# Reading the interface of a minibinder against a bacterial FMN reductase

The starting design is a 66-residue minibinder with three helices, modelled against a bacterial NADPH-dependent FMN reductase-like domain-containing protein. Its first two helices and the loops that follow them lie against the target, while the third helix stays out of the interface.

Target sequence: MNDTDSTSTSVVILSCSLNPTSRSHKLGVAAAAFLSARGVPVEVVDLADYNLPMCGGVESFDHPSVKALKAVIDRAAAILVAAPVYNYDLNAAAKNAMELTGASWKEKPVGFLCAAGGQASYMSPIGFANSLMFDFRCYIVPRFVYSTRDDFTEAGEPGPQITERVEQLVTTTLNLARALAWVREQPGT

Starting binder: SLAFYARAFGMFIGSEAIDKIFENEELMEKTFELLRLMMKDDDSDEHSNKILKVAEEVKDILEEMQ

Binder helix 1 runs from target Met133 and Phe134, along a target loop carrying Tyr139 and Pro142, to a target helix at Asn175 and Leu176. Binder helix 2 covers a largely hydrophobic stretch of that same helix, from Ala179 to Arg184. Aspartates in the binder's loops reach target Thr172, Asn175 and Arg137.

All the structures here, and every gain, loss or neutral effect, are computational estimates rather than measurements. Each trial mutates the parent sequence, meaning the best design so far, and is compared with it.

## The loop aspartates and the middle of helix 1

Trial 1 changes binder aspartate 19 to leucine. Asp19 sits just after helix 1, where it hydrogen bonds to target Thr172 and Asn175. The predicted outcome for binding is a large decline. The variant cannot be placed on the target with confidence, so its new contacts are unknown. Leucine is similar in shape, but its side chain cannot accept hydrogen bonds, which suggests that the polar contacts matter here.

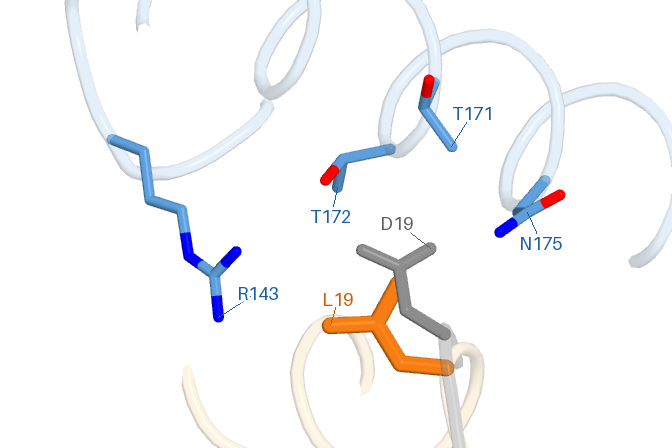
Aspartate 19 to leucine near target Thr172 and Asn175, with the old side chain in gray, the new one in orange and target residues in blue. The close-ups each come from a single predicted structure, whose polar contacts are dashed; the text counts only contacts that most of the models share.

Trial 2 changes binder aspartate 43, a loop residue in a salt bridge with target Arg137, to tryptophan. This variant is dropped, as it is predicted to bind worse. No reliable binding arrangement emerges. A bulky neutral ring probably cannot make up for the lost charge pairing.

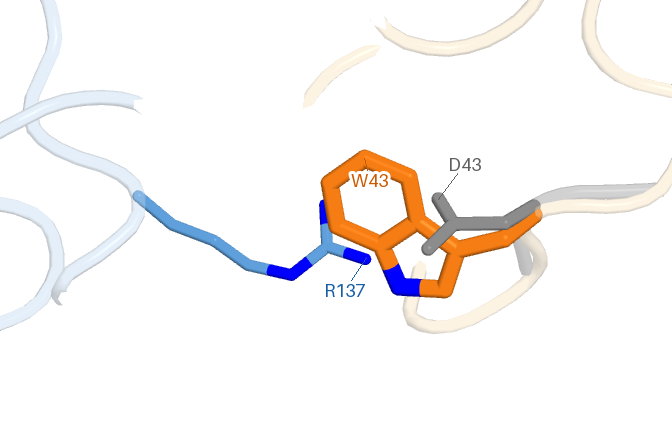
Aspartate 43 to tryptophan near target Arg137, with the variant laid onto the earlier design's pose.

Trial 3 combines methionine 11 to serine with serine 15 to threonine in binder helix 1. Met11 lies against target Tyr139 and Leu176, and Ser15 against target Pro142. With both in place, binding is expected to decrease relative to the parent sequence. Ser11 only grazes target Tyr139 and Ile140, while Thr15 meets target Val141 and Pro142, and binder Leu35 gains contact with target Leu180. Losing methionine's hydrophobic reach may outweigh those additions, although neither mutation is tested alone.

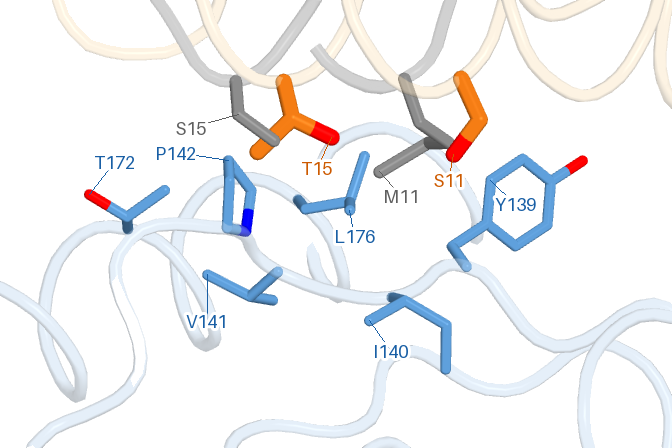
Serine 15 to threonine and methionine 11 to serine, with target Tyr139, Ile140, Val141, Pro142 and Leu176.

Trial 4 pairs methionine 11 to serine with alanine 3 to glutamine, at a helix 1 position with no consistent target contact. Introducing them is predicted to lower binding. Gln3 reaches target Phe134, but Ser11 again only skims the target loop. Binder Leu35 gains target Tyr139 and Leu180. Around target Arg137, binder Asp41 gains packing, Arg7 is no longer close and Asp43 loses its salt bridge. Since both Ser11 variants decline, the shortened side chain is the natural suspect.

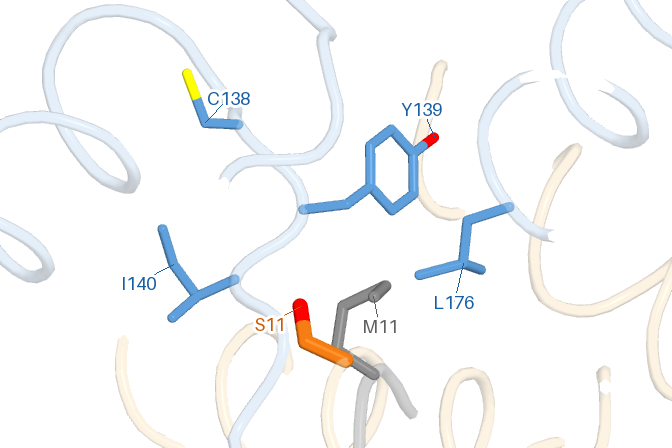
Methionine 11 to serine beside target Cys138, Tyr139, Ile140 and Leu176.

## Helix 2 and the surrounding scaffold

Trial 5 changes valine 54 to alanine in binder helix 3, where it has no lasting contact with the target. The computed outcome for binding is a decline, and the binder's placement becomes uncertain. Interface contacts do not explain this. The valine may help support the binder's own fold.

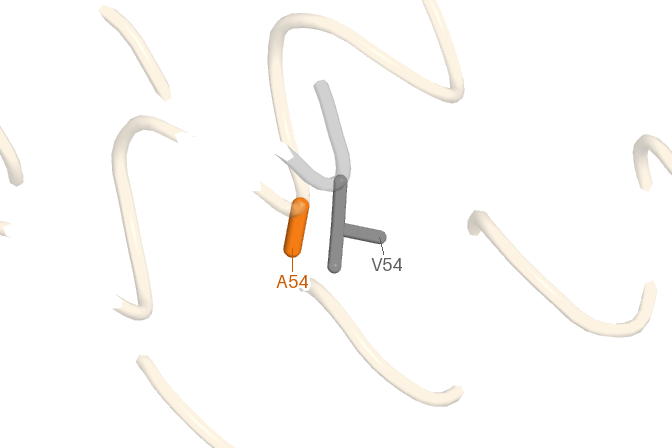
Valine 54 to alanine, with no target residue close enough to be drawn.

Trial 6 changes binder alanine 8 to phenylalanine and phenylalanine 32 to leucine. Ala8, in helix 1, has no regular target partner, whereas Phe32, in helix 2, rests against target Ala179, Trp182 and Val183. The variant is set aside, with weaker predicted binding. Its position on the target is unresolved. Leucine may cover the hydrophobic patch less fully, or the new ring at position 8 may crowd its neighbours.

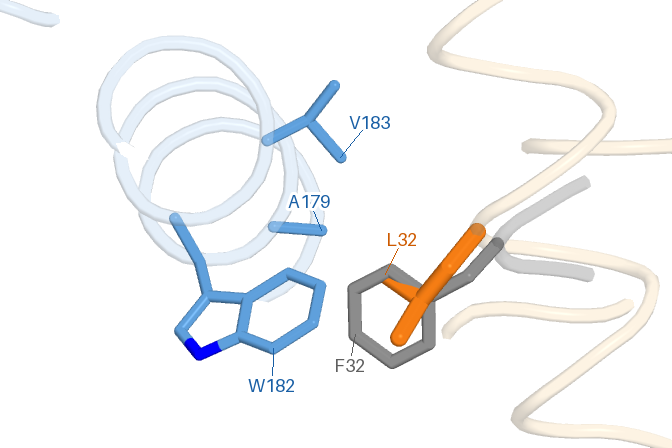
Phenylalanine 32 to leucine beside target Ala179, Trp182 and Val183.

Trial 7 changes isoleucine 21 to valine in a binder loop and histidine 47 to asparagine in helix 3. Neither residue steadily engages the target. Binding is expected to stay about level with the parent sequence, which is retained. The replacements also stay off the interface, so these modest changes appear to be tolerated without adding anything.

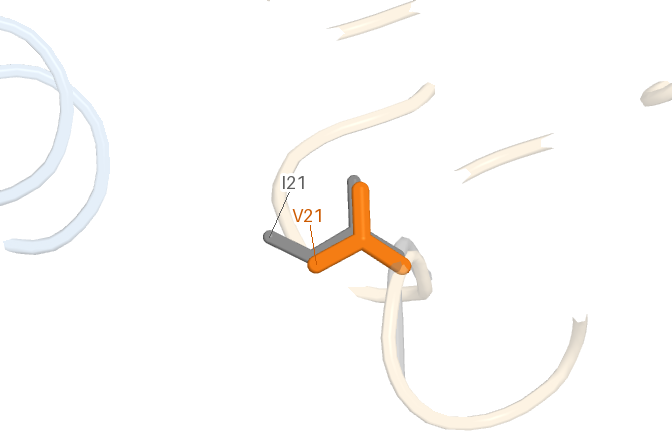
Isoleucine 21 to valine, with no target residue near enough to show.

Trial 8 changes arginine 36 to lysine in binder helix 2, where the arginine leans on target Val183. Introducing lysine lowers predicted binding and leaves no dependable model of the complex. Both residues are positive, so arginine's longer reach or flat guanidinium group may be what counts.

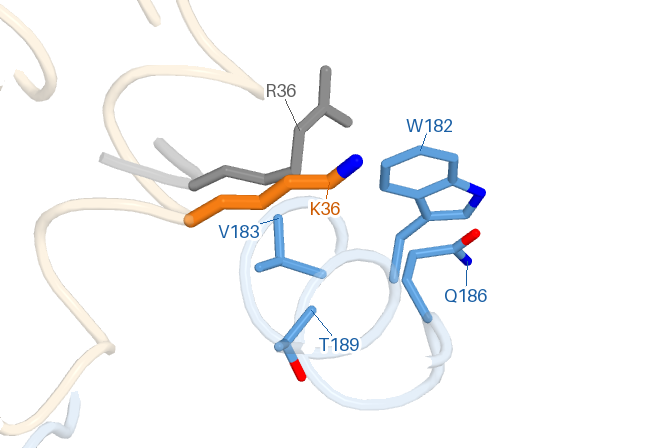
Arginine 36 to lysine near target Trp182, Val183, Gln186 and Thr189.

## Along helix 1 and into the following loop

Trial 9 changes binder phenylalanine 12 to leucine and aspartate 19 to tyrosine. Phe12 contacts target Pro142, and Asp19 hydrogen bonds to target Thr172 and Asn175. The predicted outcome is a steep decline in binding, with no trustworthy placement. This fits the idea from trial 1 that position 19 needs a compact hydrogen bond acceptor, though losing the Phe12 ring could contribute.

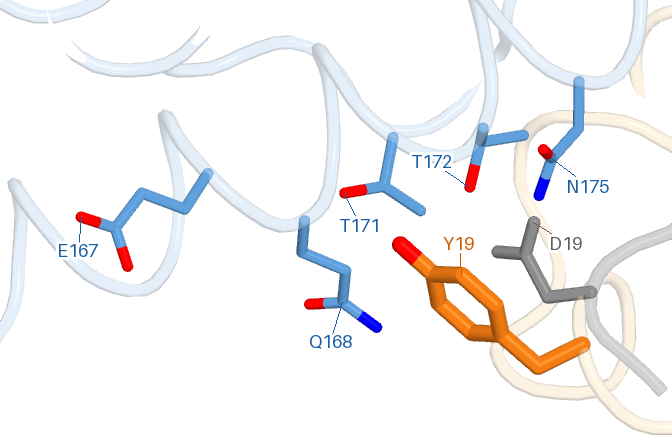
Aspartate 19 to tyrosine, laid onto the earlier design's pose, near target Gln168, Thr171, Thr172 and Asn175.

Trial 10 changes binder arginine 7 to threonine. Arg7 sits in helix 1, close to the like charge of target Arg137. This variant is dropped, since it is predicted to bind far worse. It has no well-defined position on the target, and the original contacts do not explain the loss. An apparent charge repulsion is evidently not enough to mark a residue as dispensable.

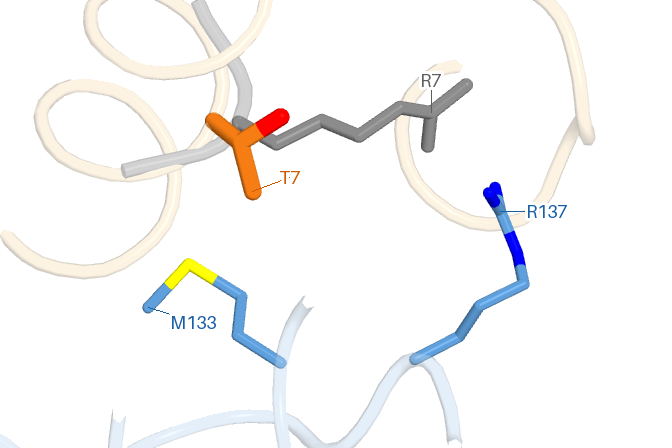
Arginine 7 to threonine near target Met133 and Arg137.

Trial 11 changes binder methionine 11, which touches target Tyr139 and Leu176, to tryptophan. Binding is expected to decrease sharply relative to the parent sequence, and the new contacts cannot be read reliably. Together with the serine variants, this suggests a limited space that flexible methionine fits, serine underfills and rigid tryptophan overfills.

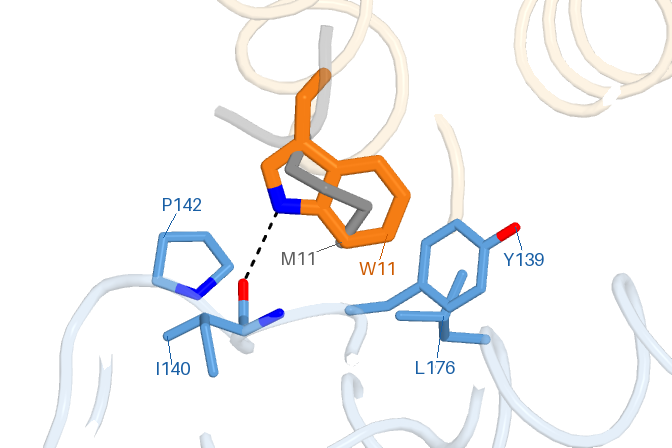
Methionine 11 to tryptophan among target Tyr139, Ile140, Pro142 and Leu176.

Trial 12 changes binder phenylalanine 12 to valine and glutamate 16 to alanine. Phe12 rests on target Pro142, and Glu16 forms a salt bridge with target Arg143. Introducing the pair greatly lowers predicted binding, and no convincing complex results. Losing the ring, the charge pair or both could be responsible.

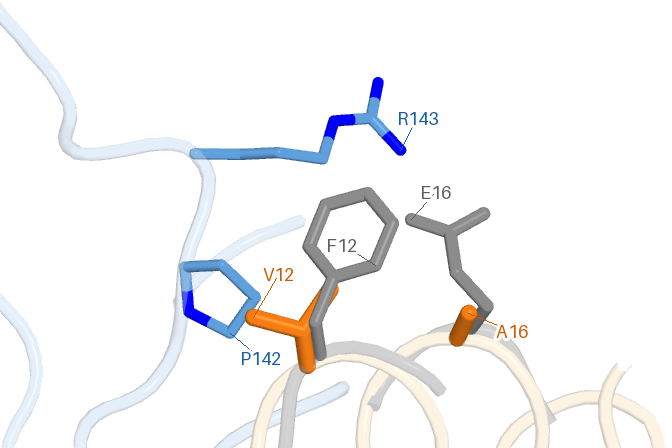
Phenylalanine 12 to valine and glutamate 16 to alanine beside target Pro142 and Arg143.

Trial 13 changes binder alanine 8 to methionine and serine 15 to asparagine. Of the original residues, only Ser15 consistently meets the target, at Pro142. The computed outcome for binding is a large decline, with the binder's placement in doubt. Both mutations add bulk, which may keep helix 1 from seating closely, but their effects cannot be separated.

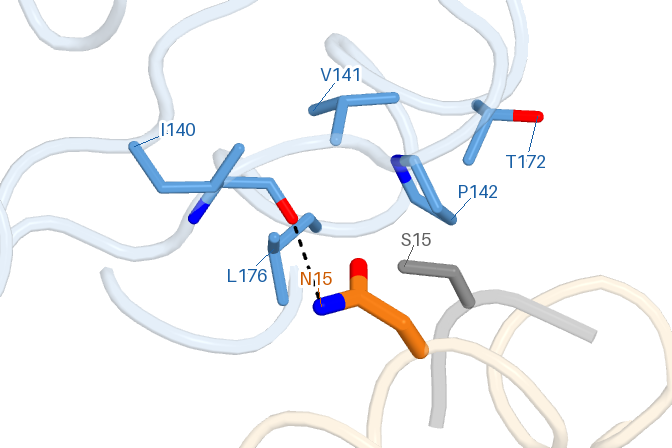
Serine 15 to asparagine near target Ile140, Val141, Pro142, Thr172 and Leu176.

Trial 14 changes isoleucine 18 to glutamate at the end of binder helix 1, where Ile18 nestles against target Asn175 and Leu176. The variant is discarded, with much weaker predicted binding. It finds no reliable seat on the target. Putting a charge into a closely packed, partly hydrophobic site is probably costly.

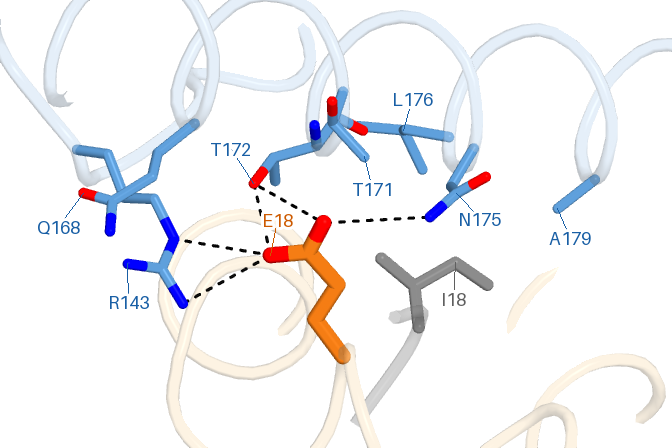
Isoleucine 18 to glutamate near target Thr172, Asn175, Leu176 and Ala179.

Trial 15 changes the same isoleucine 18 to phenylalanine. Binding is expected to fall far below that of the parent sequence, again without an interpretable interface. Since a charged residue and an aromatic one both fare badly, the site seems to need isoleucine's compact, branched shape as well as its hydrophobicity.

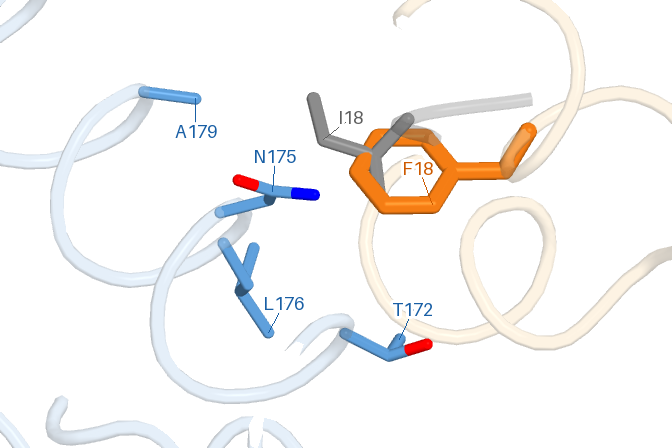
Isoleucine 18 to phenylalanine beside target Thr172, Asn175, Leu176 and Ala179.

Trial 16 changes glycine 14 to isoleucine in binder helix 1, where the glycine has no persistent target contact. Introducing isoleucine greatly raises predicted binding, and this variant becomes the parent sequence.

Ile14 only brushes target Leu176, which binder Met11 no longer contacts. Elsewhere, binder Phe4, Leu35 and Asp41 gain packing against target Asn130, Leu180 and Arg137, respectively. Such a light direct contact seems too little to explain the size of the gain. Glycine leaves a helix flexible, so replacing it may steady helix 1 while also filling empty space and helping the whole binder settle.

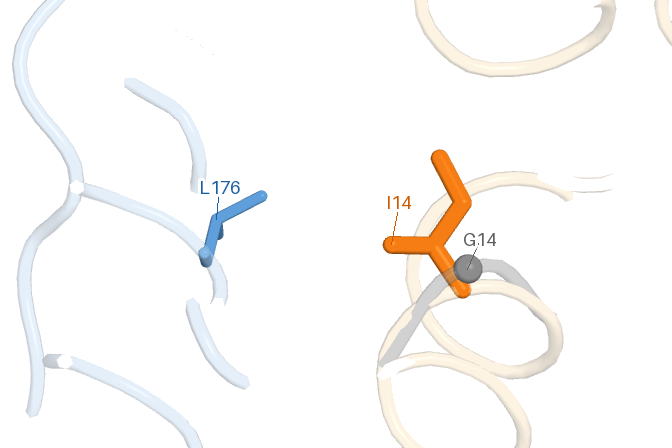
Glycine 14 to isoleucine beside target Leu176.

## The polar contacts at either end of the interface

Trial 17 adds alanine 3 to glutamine and aspartate 41 to asparagine to the parent sequence carrying Ile14. Binder Ala3 has no regular target partner, while Asp41, in the loop after helix 2, lies against target Arg137 and forms a salt bridge with it. The predicted outcome for binding is an improvement, and both mutations are carried forward.

Asn41 stays against target Arg137, with a hydrogen bond replacing the salt bridge, so a negative charge appears unnecessary at this position. Gln3 makes no lasting target contact. That makes Asn41 the more obvious explanation, but neither mutation is tested alone, and the credit belongs to the pair.

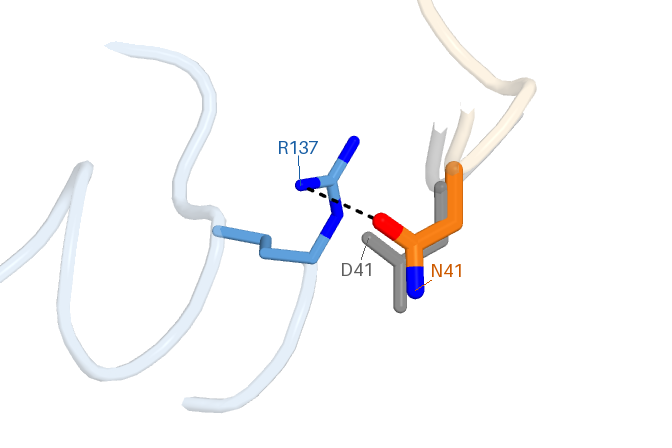
Aspartate 41 to asparagine beside target Arg137.

Trial 18 changes binder arginine 7 to glutamate and aspartate 19 to leucine in the updated parent sequence. Arg7 still lies near target Arg137, and Asp19 still hydrogen bonds to target Thr172 and Asn175. The variant is dropped, as it is predicted to bind far worse. The model is too uncertain to show whether Glu7 pairs with target Arg137. Leucine at position 19 and the loss of Arg7 are each unfavorable in earlier trials, so either or both could be responsible.

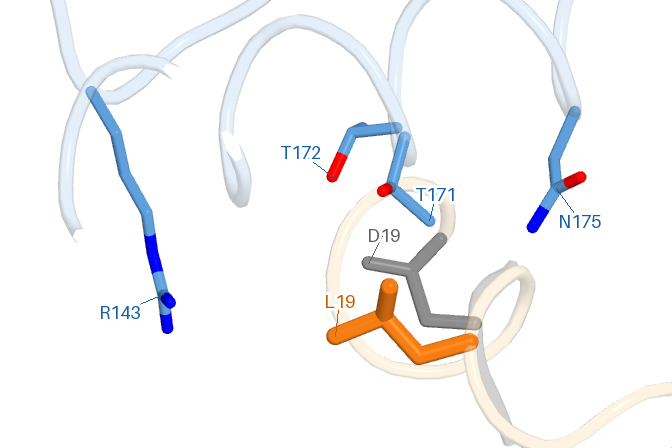
Aspartate 19 to leucine near target Arg143, Thr171, Thr172 and Asn175.

## The whole interface

The best design overall comes from trial 17 and carries alanine 3 to glutamine, glycine 14 to isoleucine and aspartate 41 to asparagine. It is predicted to bind far better than the starting design, and its interface is modelled with confidence.

Final binder: SLQFYARAFGMFIISEAIDKIFENEELMEKTFELLRLMMKNDDSDEHSNKILKVAEEVKDILEEMQ

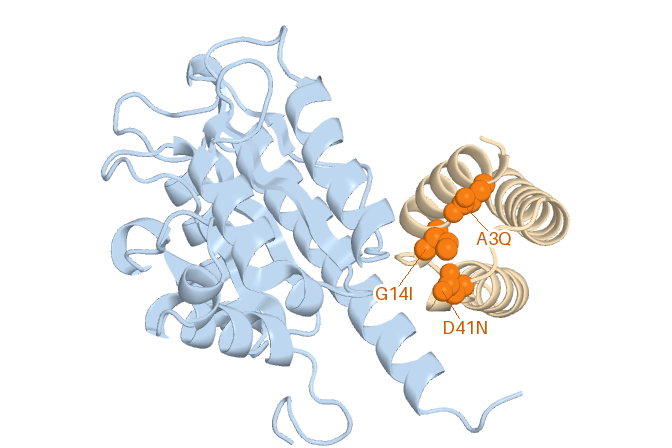
The whole final complex, with the target in pale blue, the binder in pale orange and the side chains that differ from the start as orange spheres.

Against this target, the predictions favor a closely fitted hydrophobic face. On binder helix 1, aromatic Phe4 covers target Met133 and Phe134, flexible Met11 meets target Tyr139, small Ser15 sits against target Pro142, and branched Ile18 meets target Asn175. Isoleucine is strongly preferred to glycine at position 14, even though it is not a main contact. On binder helix 2, the large nonpolar side chains of Phe32, Leu35 and Met39 cover target Ala179, Leu180, Trp182 and Val183. The roles of Phe4, Leu35 and Met39 rest on modelled contacts alone, since no trial mutates them.

Around that face, the predictions favor specific polar partners. Binder Asp19 hydrogen bonds to target Thr172 and Asn175. Target Arg137 is held by hydrogen bonds with binder Asn41 and the Lys40 backbone, and by a salt bridge with binder Asp43.

The predictions argue against bulky, uncharged replacements for binder Asp19 or Asp43, a very small or very large residue at position 11, and a charge or aromatic ring at position 18. They also favor keeping binder Arg7, Arg36 and Val54, whose value is easy to underestimate from target contacts alone.